The target is a Sel1 repeat family protein from an unclassified Limnohabitans, possibly a single domain of it: MRGESITLSPLFQSVPEEIQWHQTDANLGYTKAQHRLGLLYLESAIDAGELYQAYKWLFISVALGNETARYDLVEVNTRLDYDQINEAYQLAEDWFEEKFDEEFERDESSWSLELLKWRFALPLVN

The starting design is a nanobody of 113 residues: QVQLQESGGGLVQPGGSLRLSCAASGTLFRLHNMGWYRQAPGKERELVASIDFRGGINYAESVEGRFTISRDNVKNTLYLQMNSLKPEDTAMYYCRDEIFGSWGQGTQVTVSS

Backbone model:
């Protein structure tokens, strides 16, 4: 079942390199990239800050409709205490708020369909 | 994780109204997509209404125009206003946190003469 370690993609020499690579697609709302990014942070986490990043990206991935990320979000959630969860949750909330900020530079033409649906308050398909 | 408690069910005559509440304990309601589901005897649990954290709403066709979902992020409470109730609405009603997939215990709604 689930329990296998995440495998570094052969295109990268390190986990930090792959993390950096996925930032662009994750910020464009591609939920598989968000899921992968969250798993990379979770597997490589040494301190709470990396667990907060894992929580953030897994939360965003699930919120945008990727139910397959839910198990991993639950896992990170069990590793954090109440105050840590509130801090990690704030990172996800800040990310969503940035997508609404009309004064922030953004290029919506590359956004995933899921992020566009959220941006324009359309229902996410169940 | 969020724990959910439904209330407001009961026995009502056809054409009546009920208001269901779902109290979420815990701290993290404001970004959660939420839903109301129901399960009638011998049937599978089905979505009745959903509301995302930005207020986007979806209804099952069978309840549209009769039911209204809403949320209060200050009270961490999800609501379902049910009007013009029919015998076909008889079911156990559950709220669900769509982020973690958590369910409440359910509240029974029975519509009969």
């Amino acid at each position: 079942m689930r329990g296998e370690s995440i495998t570094l993609s052969p295109l990268f020499q390190s986990v930090p390199e792959e993390i950096q690579w996925h930032q662009t697609d994750a910020n464009l709302g591609y939920t598989k990239a968000q899921h992968r990014l969250g798993l990379l942070y979770l597997e490589s986490a040494i301190d709470a800050g990396e667990l907060y990043q894992a929580y953030k990206w897994l939360f965003i991935s699930v919120a945008l409709g990727n139910e397959t990320a839910r198990y991993d979000l639950v896992e990170v959630n069990t590793r954090l205490d109440y105050d840590q969860i509130n801090e990690a949750y704030q990172l996800a909330e800040d990310w969503f708020e940035e997508k609404f900020d009309e004064e922030f530079e953004r290029d919506e033409s590359s956004w995933s369909l899921e992020l566009l649906k959220w941006r324009f308050a359309l229902p996410l398909v169940n | 994780q969020v724990q959910l408690q439904e209330s407001g069910g009961g026995l009502v005559q056809p054409g009546g109204s009920l208001r269901l509440s779902c109290a979420a304990s815990g701290t993290l309601f404001r970004l959660h997509n939420m839903g109301w589901y129901r399960q009638a005897p011998g049937k599978e649990r089905e979505l009745v209404a959903s509301i995302d954290f930005r207020g986007g709403i979806n209804y099952a066709e069978s309840v549209e125009g009769r039911f209204t979902i809403s949320r209060d992020n200050v009270k961490n409470t999800l609501y379902l206003q049910m009007n013009s109730l029919k015998p076909e609405d008889t079911a156990m009603y559950y709220c669900r946190d769509e982020i973690f997939g958590s369910w409440g215990q359910g509240t029974q709604v029975t519509v009969s003469s």

Every structure and outcome here is a computational prediction, and none comes from an assay. Residues are numbered sequentially along each chain, with no antibody numbering scheme.

The nanobody sits against a mostly helical surface. Its CDR1 loop lies along the target's Phe59, Tyr89 and Glu93, CDR2 reaches the target's Phe96, Phe100 and Trp118, and CDR3 covers a patch running from the target's Phe59 to Asn77. Each round makes substitutions in the working design, the best binder so far, and is judged against it.

Q: In what direction, if any, would Arg30 to Leu move predicted binding?

A: Sharply downward. The binder's Arg30, in CDR1, rests against the target's Glu93 and forms a salt bridge with it. With leucine, no reliable binding pose emerges. Leucine is shorter and uncharged, so losing the charge pairing is the likely cause. Arg30 stays.

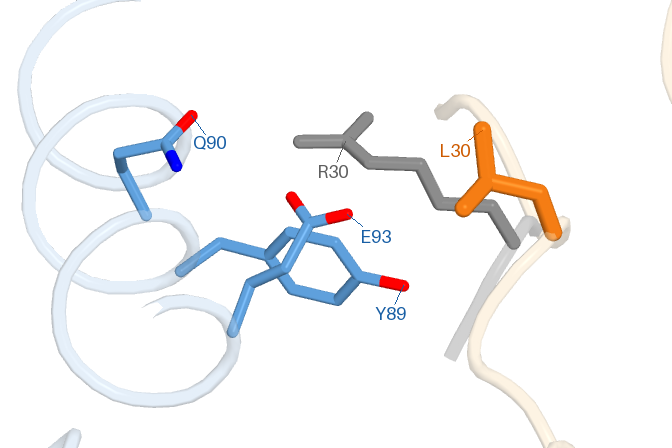
Arg30 to Leu, laid onto the earlier pose near the target's Tyr89, Gln90 and Glu93, with the old side chain gray, the new one orange and target residues blue. Dashes in these pictures mark polar contacts in a single prediction; the text goes by what most predictions agree on, which may be fewer bonds.

Q: Which bin does the prediction choose for Leu28 to Ile: stronger binder, weaker binder, or no change?

A: Essentially no change. Leu28, in CDR1, leans on the target's Tyr89 and hydrogen-bonds to it through the backbone. Isoleucine meets the target's Ile85 and Asn86 instead, while the binder's Thr27 loses touch with the target's Tyr82. The exchange seems about even, and Leu28 is kept.

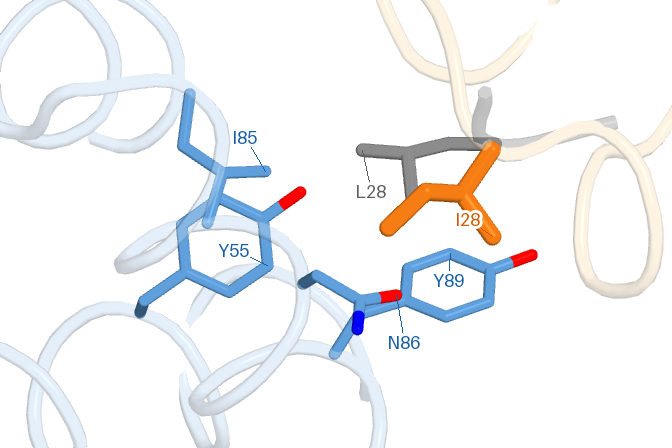
Leu28 to Ile, with the target's Ile85, Asn86 and Tyr89.

Q: In which direction do Phe53 to Leu, Ile99 to Glu and Phe100 to His together push modelled binding?

A: Far downward. In CDR2, Phe53 touches the target's Phe96 and Trp118. In CDR3, Ile99 touches the target's Phe59 and Ala63, and the binder's Phe100 covers the target's Leu73, Val74 and Asn77. The variant cannot be placed with confidence. Smaller or more polar side chains plausibly suit these greasy patches poorly, but the blame cannot be divided. None is kept.

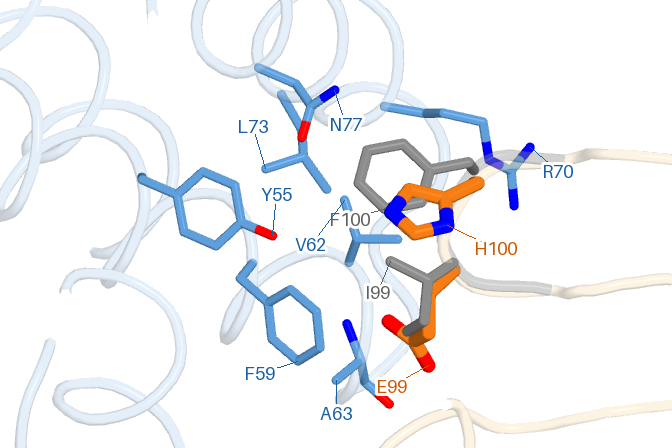
Ile99 to Glu and Phe100 to His, laid onto the earlier pose near the target's Phe59, Ala63, Leu73 and Asn77.

Q: Does Phe53 to Trp compromise predicted binding?

A: It doesn't; it strengthens it. Phenylalanine lay against the target's Phe96 and Trp118, whereas tryptophan lies against the target's Phe100 and Trp118, and the binder's Leu31 picks up Phe96. The broader ring probably fits this aromatic cluster better. The gain comes despite some losses, including a hydrogen bond from the binder's Asn33 to the backbone of the target's Ala63. Trp53 joins the working design.

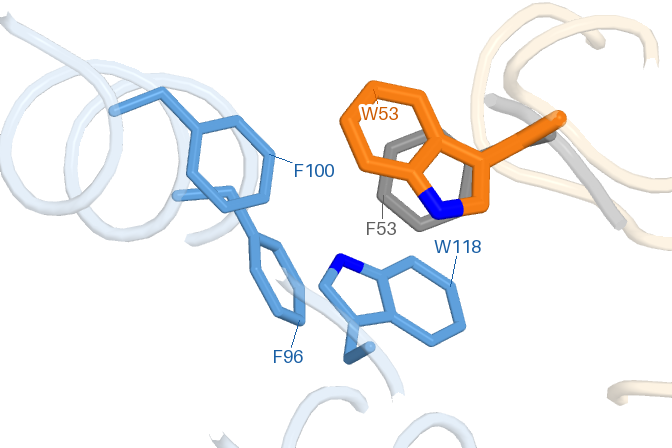
Phe53 to Trp, with the target's Phe96, Phe100 and Trp118.

Q: Could Leu28 to Ile, Arg54 to Phe and Ile57 to Lys boost the binder's predicted affinity?

A: No, they likely reduce it greatly. No dependable pose is found. Arg54, in CDR2, was hydrogen-bonding to the backbone of the target's Arg119, despite their like charges, and a phenylalanine side chain cannot do that. Ile57 had no lasting contact. Since Ile28 was tolerated earlier, suspicion falls on the CDR2 pair, and the set is dropped.

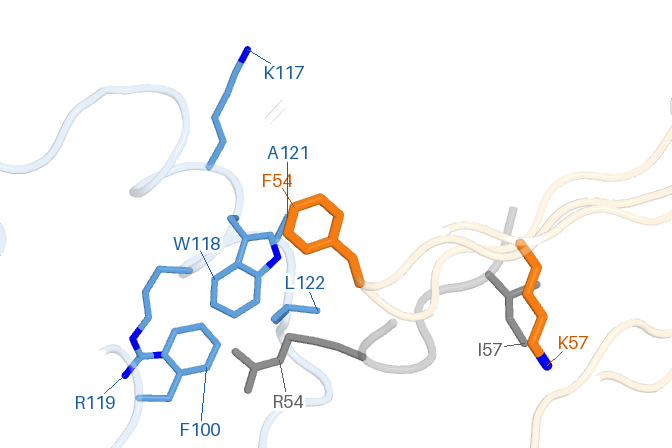
Arg54 to Phe and Ile57 to Lys, with the target's Phe100, Trp118 and Arg119.

Q: Which way, if any, would Leu31 to Tyr, Arg96 to Tyr and Gly101 to Asp move computed binding?

A: Steeply downward. Leu31, in CDR1, nestles among the target's Phe59, Tyr89, Glu93 and Phe96, where tyrosine may be too bulky. The other substitutions, in CDR3, remove a positive charge and add a negative one near the target's Arg70, which sounds favorable. Yet the variant has no convincing pose to show what goes awry, and it is set aside.

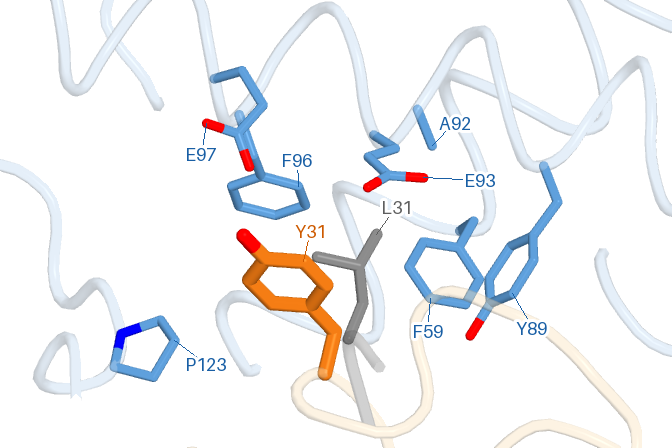
Leu31 to Tyr, with the target's Phe59, Tyr89, Glu93 and Phe96.

Q: Is Ile99 to Val predicted to give a stronger binder, a weaker binder, or no change?

A: A much weaker binder. Ile99 fits against the target's Phe59, Val62 and Ala63, while its backbone hydrogen-bonds to the target's Arg70. Valine is only a carbon shorter, yet the pose becomes uncertain. This hydrophobic patch appears to need isoleucine's full reach, so Ile99 remains.

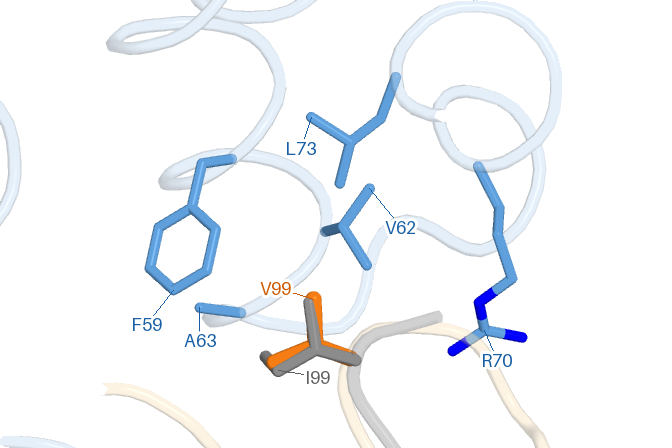
Ile99 to Val, with the target's Phe59, Val62, Ala63 and Arg70.

Q: Where does Phe29 to Leu push predicted binding?

A: Nowhere; it stays about put. Phe29, in CDR1, only grazes the target's Tyr89, and leucine makes no consistent contact. Neighboring contacts shuffle: the binder's Gly26 and Thr27 gain hydrogen bonds to the target's Asn77 and Tyr89, while Leu31 loses its own to Tyr89. Gains and losses apparently cancel, and the working design is unchanged.

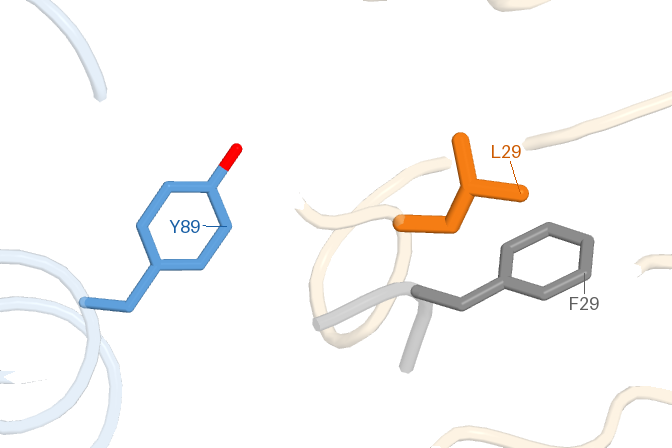
Phe29 to Leu, with the target's Tyr89.

Q: Do Arg30 to Phe, Asn33 to Gly and Phe100 to Leu compromise modelled binding?

A: Yes, severely. The model settles on no trustworthy arrangement. The variant gives up the salt bridge to the target's Glu93, a faint touch between Asn33 and the target's Trp118, and the ring that covered the target's Leu73 and Asn77. Round one suggests that losing Arg30 could be enough, though the others may contribute. All are discarded.

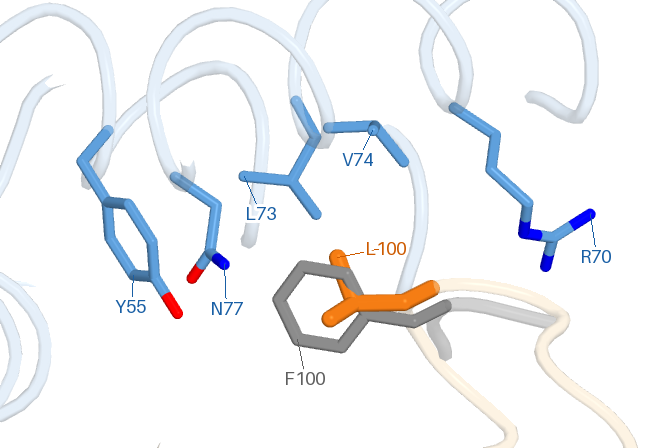
Phe100 to Leu, with the target's Leu73, Val74 and Asn77.

Q: Could Leu28 to Pro boost predicted affinity for the target?

A: Yes, it likely boosts it greatly. Like leucine, proline rests on the target's Tyr89 and keeps the backbone hydrogen bond. The new contacts lie further along CDR1, where Leu31 reaches the target's Ala92 and His32 hydrogen-bonds to Tyr89. Proline restricts the backbone, so it may hold the loop in a shape that suits this helix. Pro28 is carried forward.

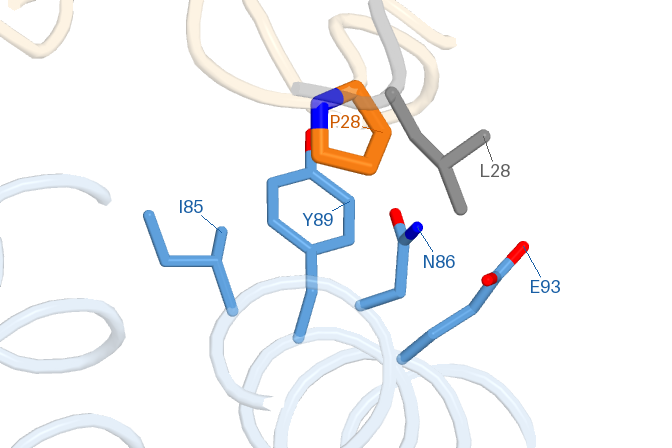
Leu28 to Pro, with the target's Ile85, Asn86, Tyr89 and Glu93.

Q: In what direction would Arg30 to Tyr, Leu31 to Met and Arg96 to Tyr move expected binding?

A: Far downward. Arg30 was pairing with the target's Glu93, Leu31 was enclosed by the target's Phe59, Tyr89, Ala92, Glu93 and Phe96, and the binder's Arg96 sat near the target's Arg70. The variant yields no credible pose. The missing salt bridge is again a suspect, though no substitution is tested alone here. The working design stands.

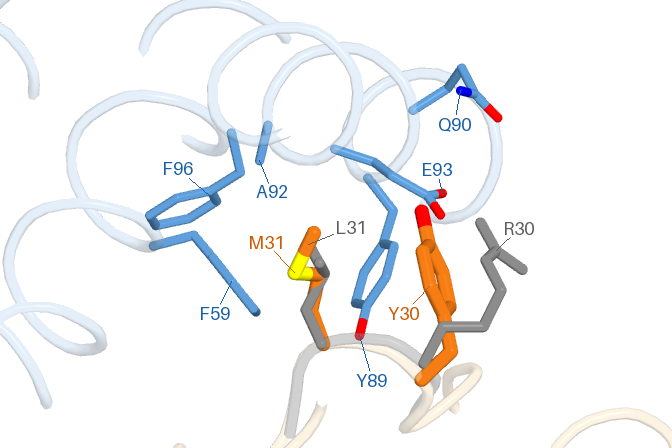
Leu31 to Met and Arg30 to Tyr, laid onto the earlier pose near the target's Phe59, Tyr89 and Glu93.

Q: Which predicted bin suits Leu31 to Phe, Asp52 to Asn and Ile99 to Leu: stronger, weaker, or no change?

A: Weaker, by a wide margin. No placement is reliable. Asp52, in CDR2, had no regular partner on the target, but Leu31 and Ile99 both pressed against the target's Phe59. Their replacements are still hydrophobic, which hints that shape matters here as well as greasiness. The cause remains unresolved, and nothing is kept.

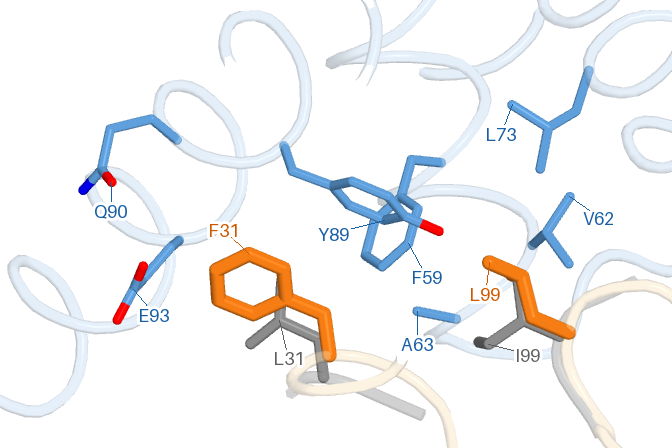
Leu31 to Phe and Ile99 to Leu, with the target's Phe59, Val62, Ala63 and Tyr89.

Q: In which direction do Pro28 to Ile, Asn33 to Gly and Arg54 to Phe push computed binding?

A: Strongly downward. The variant finds no well-defined pose. Asn33 had no stable contact to lose, but Pro28 lay on the target's Tyr89, and Arg54 touched the target's Phe100 and hydrogen-bonded to the backbone of Arg119. A looser CDR1, the lost bond or both could be responsible. The set is rejected.

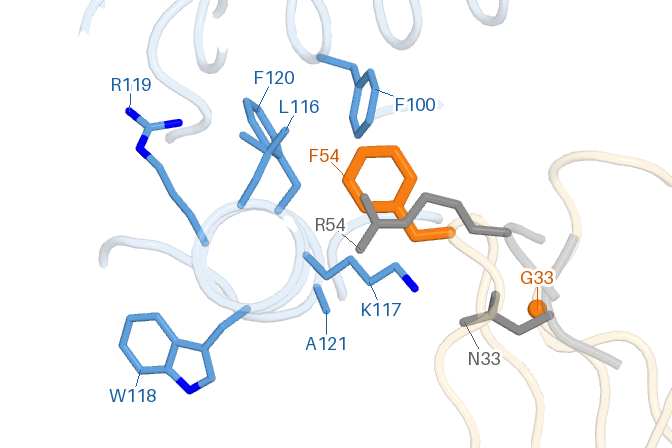
Arg54 to Phe and Asn33 to Gly, with the target's Phe100, Trp118 and Arg119.

Q: Is predicted binding compromised by Phe100 to Asn?

A: Yes, heavily. The binder's Phe100 spreads over the target's Leu73, Val74 and Asn77, whereas asparagine merely brushes Arg70 and Val74. The binder's Leu31 also loses the target's Ala92 and Phe96. A small polar side chain seems unable to cover this largely hydrophobic surface, and the effect reaches CDR1. The phenylalanine stays.

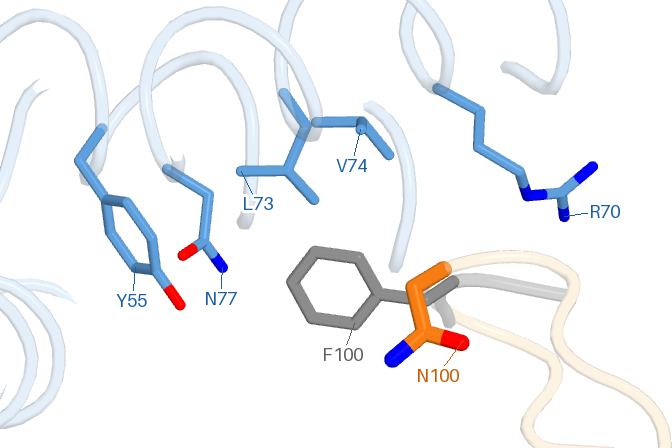
Phe100 to Asn, with the target's Arg70, Leu73, Val74 and Asn77.

Q: With Pro28 and Trp53 in place, could Arg30 to Leu boost modelled affinity?

A: No, it likely reduces it sharply. Arg30 now has a backbone hydrogen bond to the target's Tyr89 as well as its salt bridge to Glu93. Leucine once more leaves the pose undetermined. The gains elsewhere apparently cannot replace the charge pair, so Arg30 is retained.

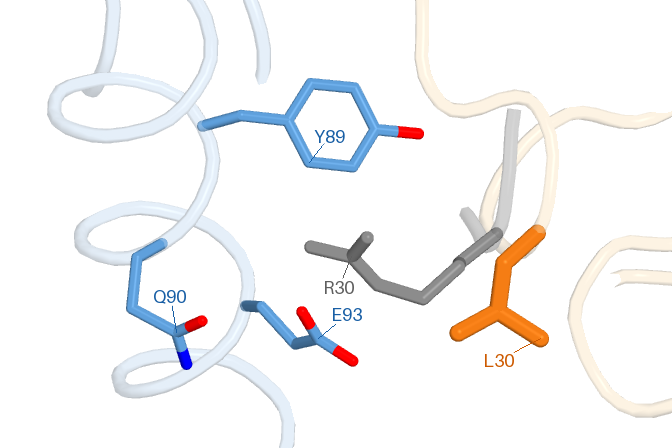
Arg30 to Leu, laid onto the earlier pose near the target's Tyr89, Gln90 and Glu93.

Q: Which way, if any, would Pro28 to Leu, Asn33 to Gln and Asn58 to Asp move predicted binding?

A: A long way downward. Leucine keeps proline's contacts with the target's Tyr89, and position 33 stays disengaged. In CDR2, Asn58 touched the target's Pro123, and aspartate does not. These contacts explain little of so large a fall. Undoing the proline that helped in round ten may matter, but that is not isolated here. None is adopted.

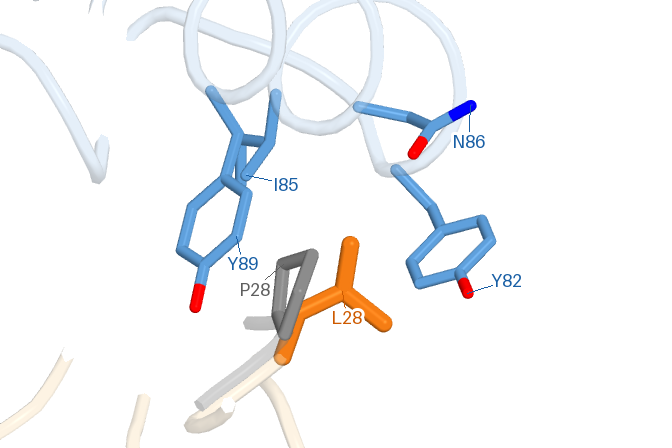
Pro28 to Leu, with the target's Tyr82, Ile85, Asn86 and Tyr89.

Q: Taken together, are Phe29 to Met, Gly56 to Arg and Gly101 to Ala predicted to give a stronger binder, a weaker binder, or no change?

A: A stronger binder. Methionine, like phenylalanine, only skims the target's Tyr89. In CDR2, Arg56 reaches the target's Pro123, which glycine did not engage. In CDR3, Ala101 turns a glancing contact with the target's Arg70 into a firm one. The binder's Pro28 also gains the target's Tyr82 and Arg30 hydrogen-bonds to Gln90, although Leu31 loses Phe96. Side chains in place of the glycines plausibly add useful surface, but the credit belongs to the set, and all three are kept.

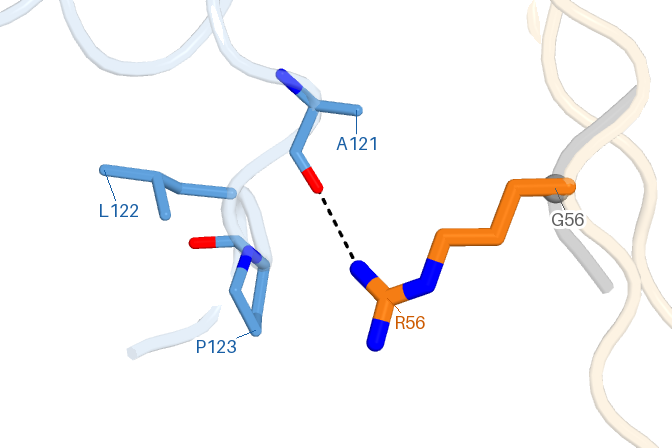
Gly56 to Arg, with the target's Ala121, Leu122 and Pro123.

The best design overall carries Leu28 to Pro, Phe29 to Met, Phe53 to Trp, Gly56 to Arg and Gly101 to Ala. It is predicted to bind far better than the start, with a confidently modelled interface.

Its sequence is: QVQLQESGGGLVQPGGSLRLSCAASGTPMRLHNMGWYRQAPGKERELVASIDWRGRINYAESVEGRFTISRDNVKNTLYLQMNSLKPEDTAMYYCRDEIFASWGQGTQVTVSS

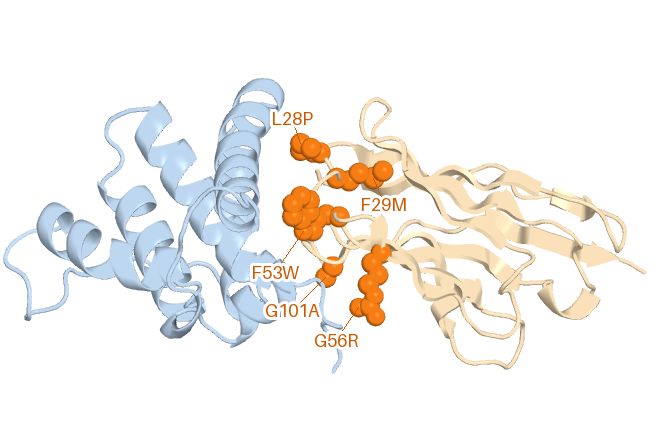
The whole final complex, with the target pale blue, the binder pale orange and the side chains that differ from the start as orange spheres.

So what does this target want from a binder? In CDR1, the predictions favor proline at 28 beside the target's Tyr89, arginine at 30 to pair with Glu93, and Leu31 and His32 against Phe59 and Tyr89. Position 29 is more forgiving. In CDR2, they favor tryptophan at 53 for the target's cluster of Phe96, Phe100 and Trp118, with Arg54 alongside. In CDR3, they favor isoleucine at 99 against the target's Phe59, Val62 and Ala63, and phenylalanine at 100 over Leu73, Val74 and Asn77. Arg56 and Ala101 add contacts at the edges, though their support comes only from a group of substitutions.

The predictions argue most directly against trading Arg30 for a hydrophobic residue, shortening Ile99, or putting a small polar side chain at the binder's position 100. Replacing Leu31 or Arg54 also looks risky, though those substitutions were only ever tried alongside others.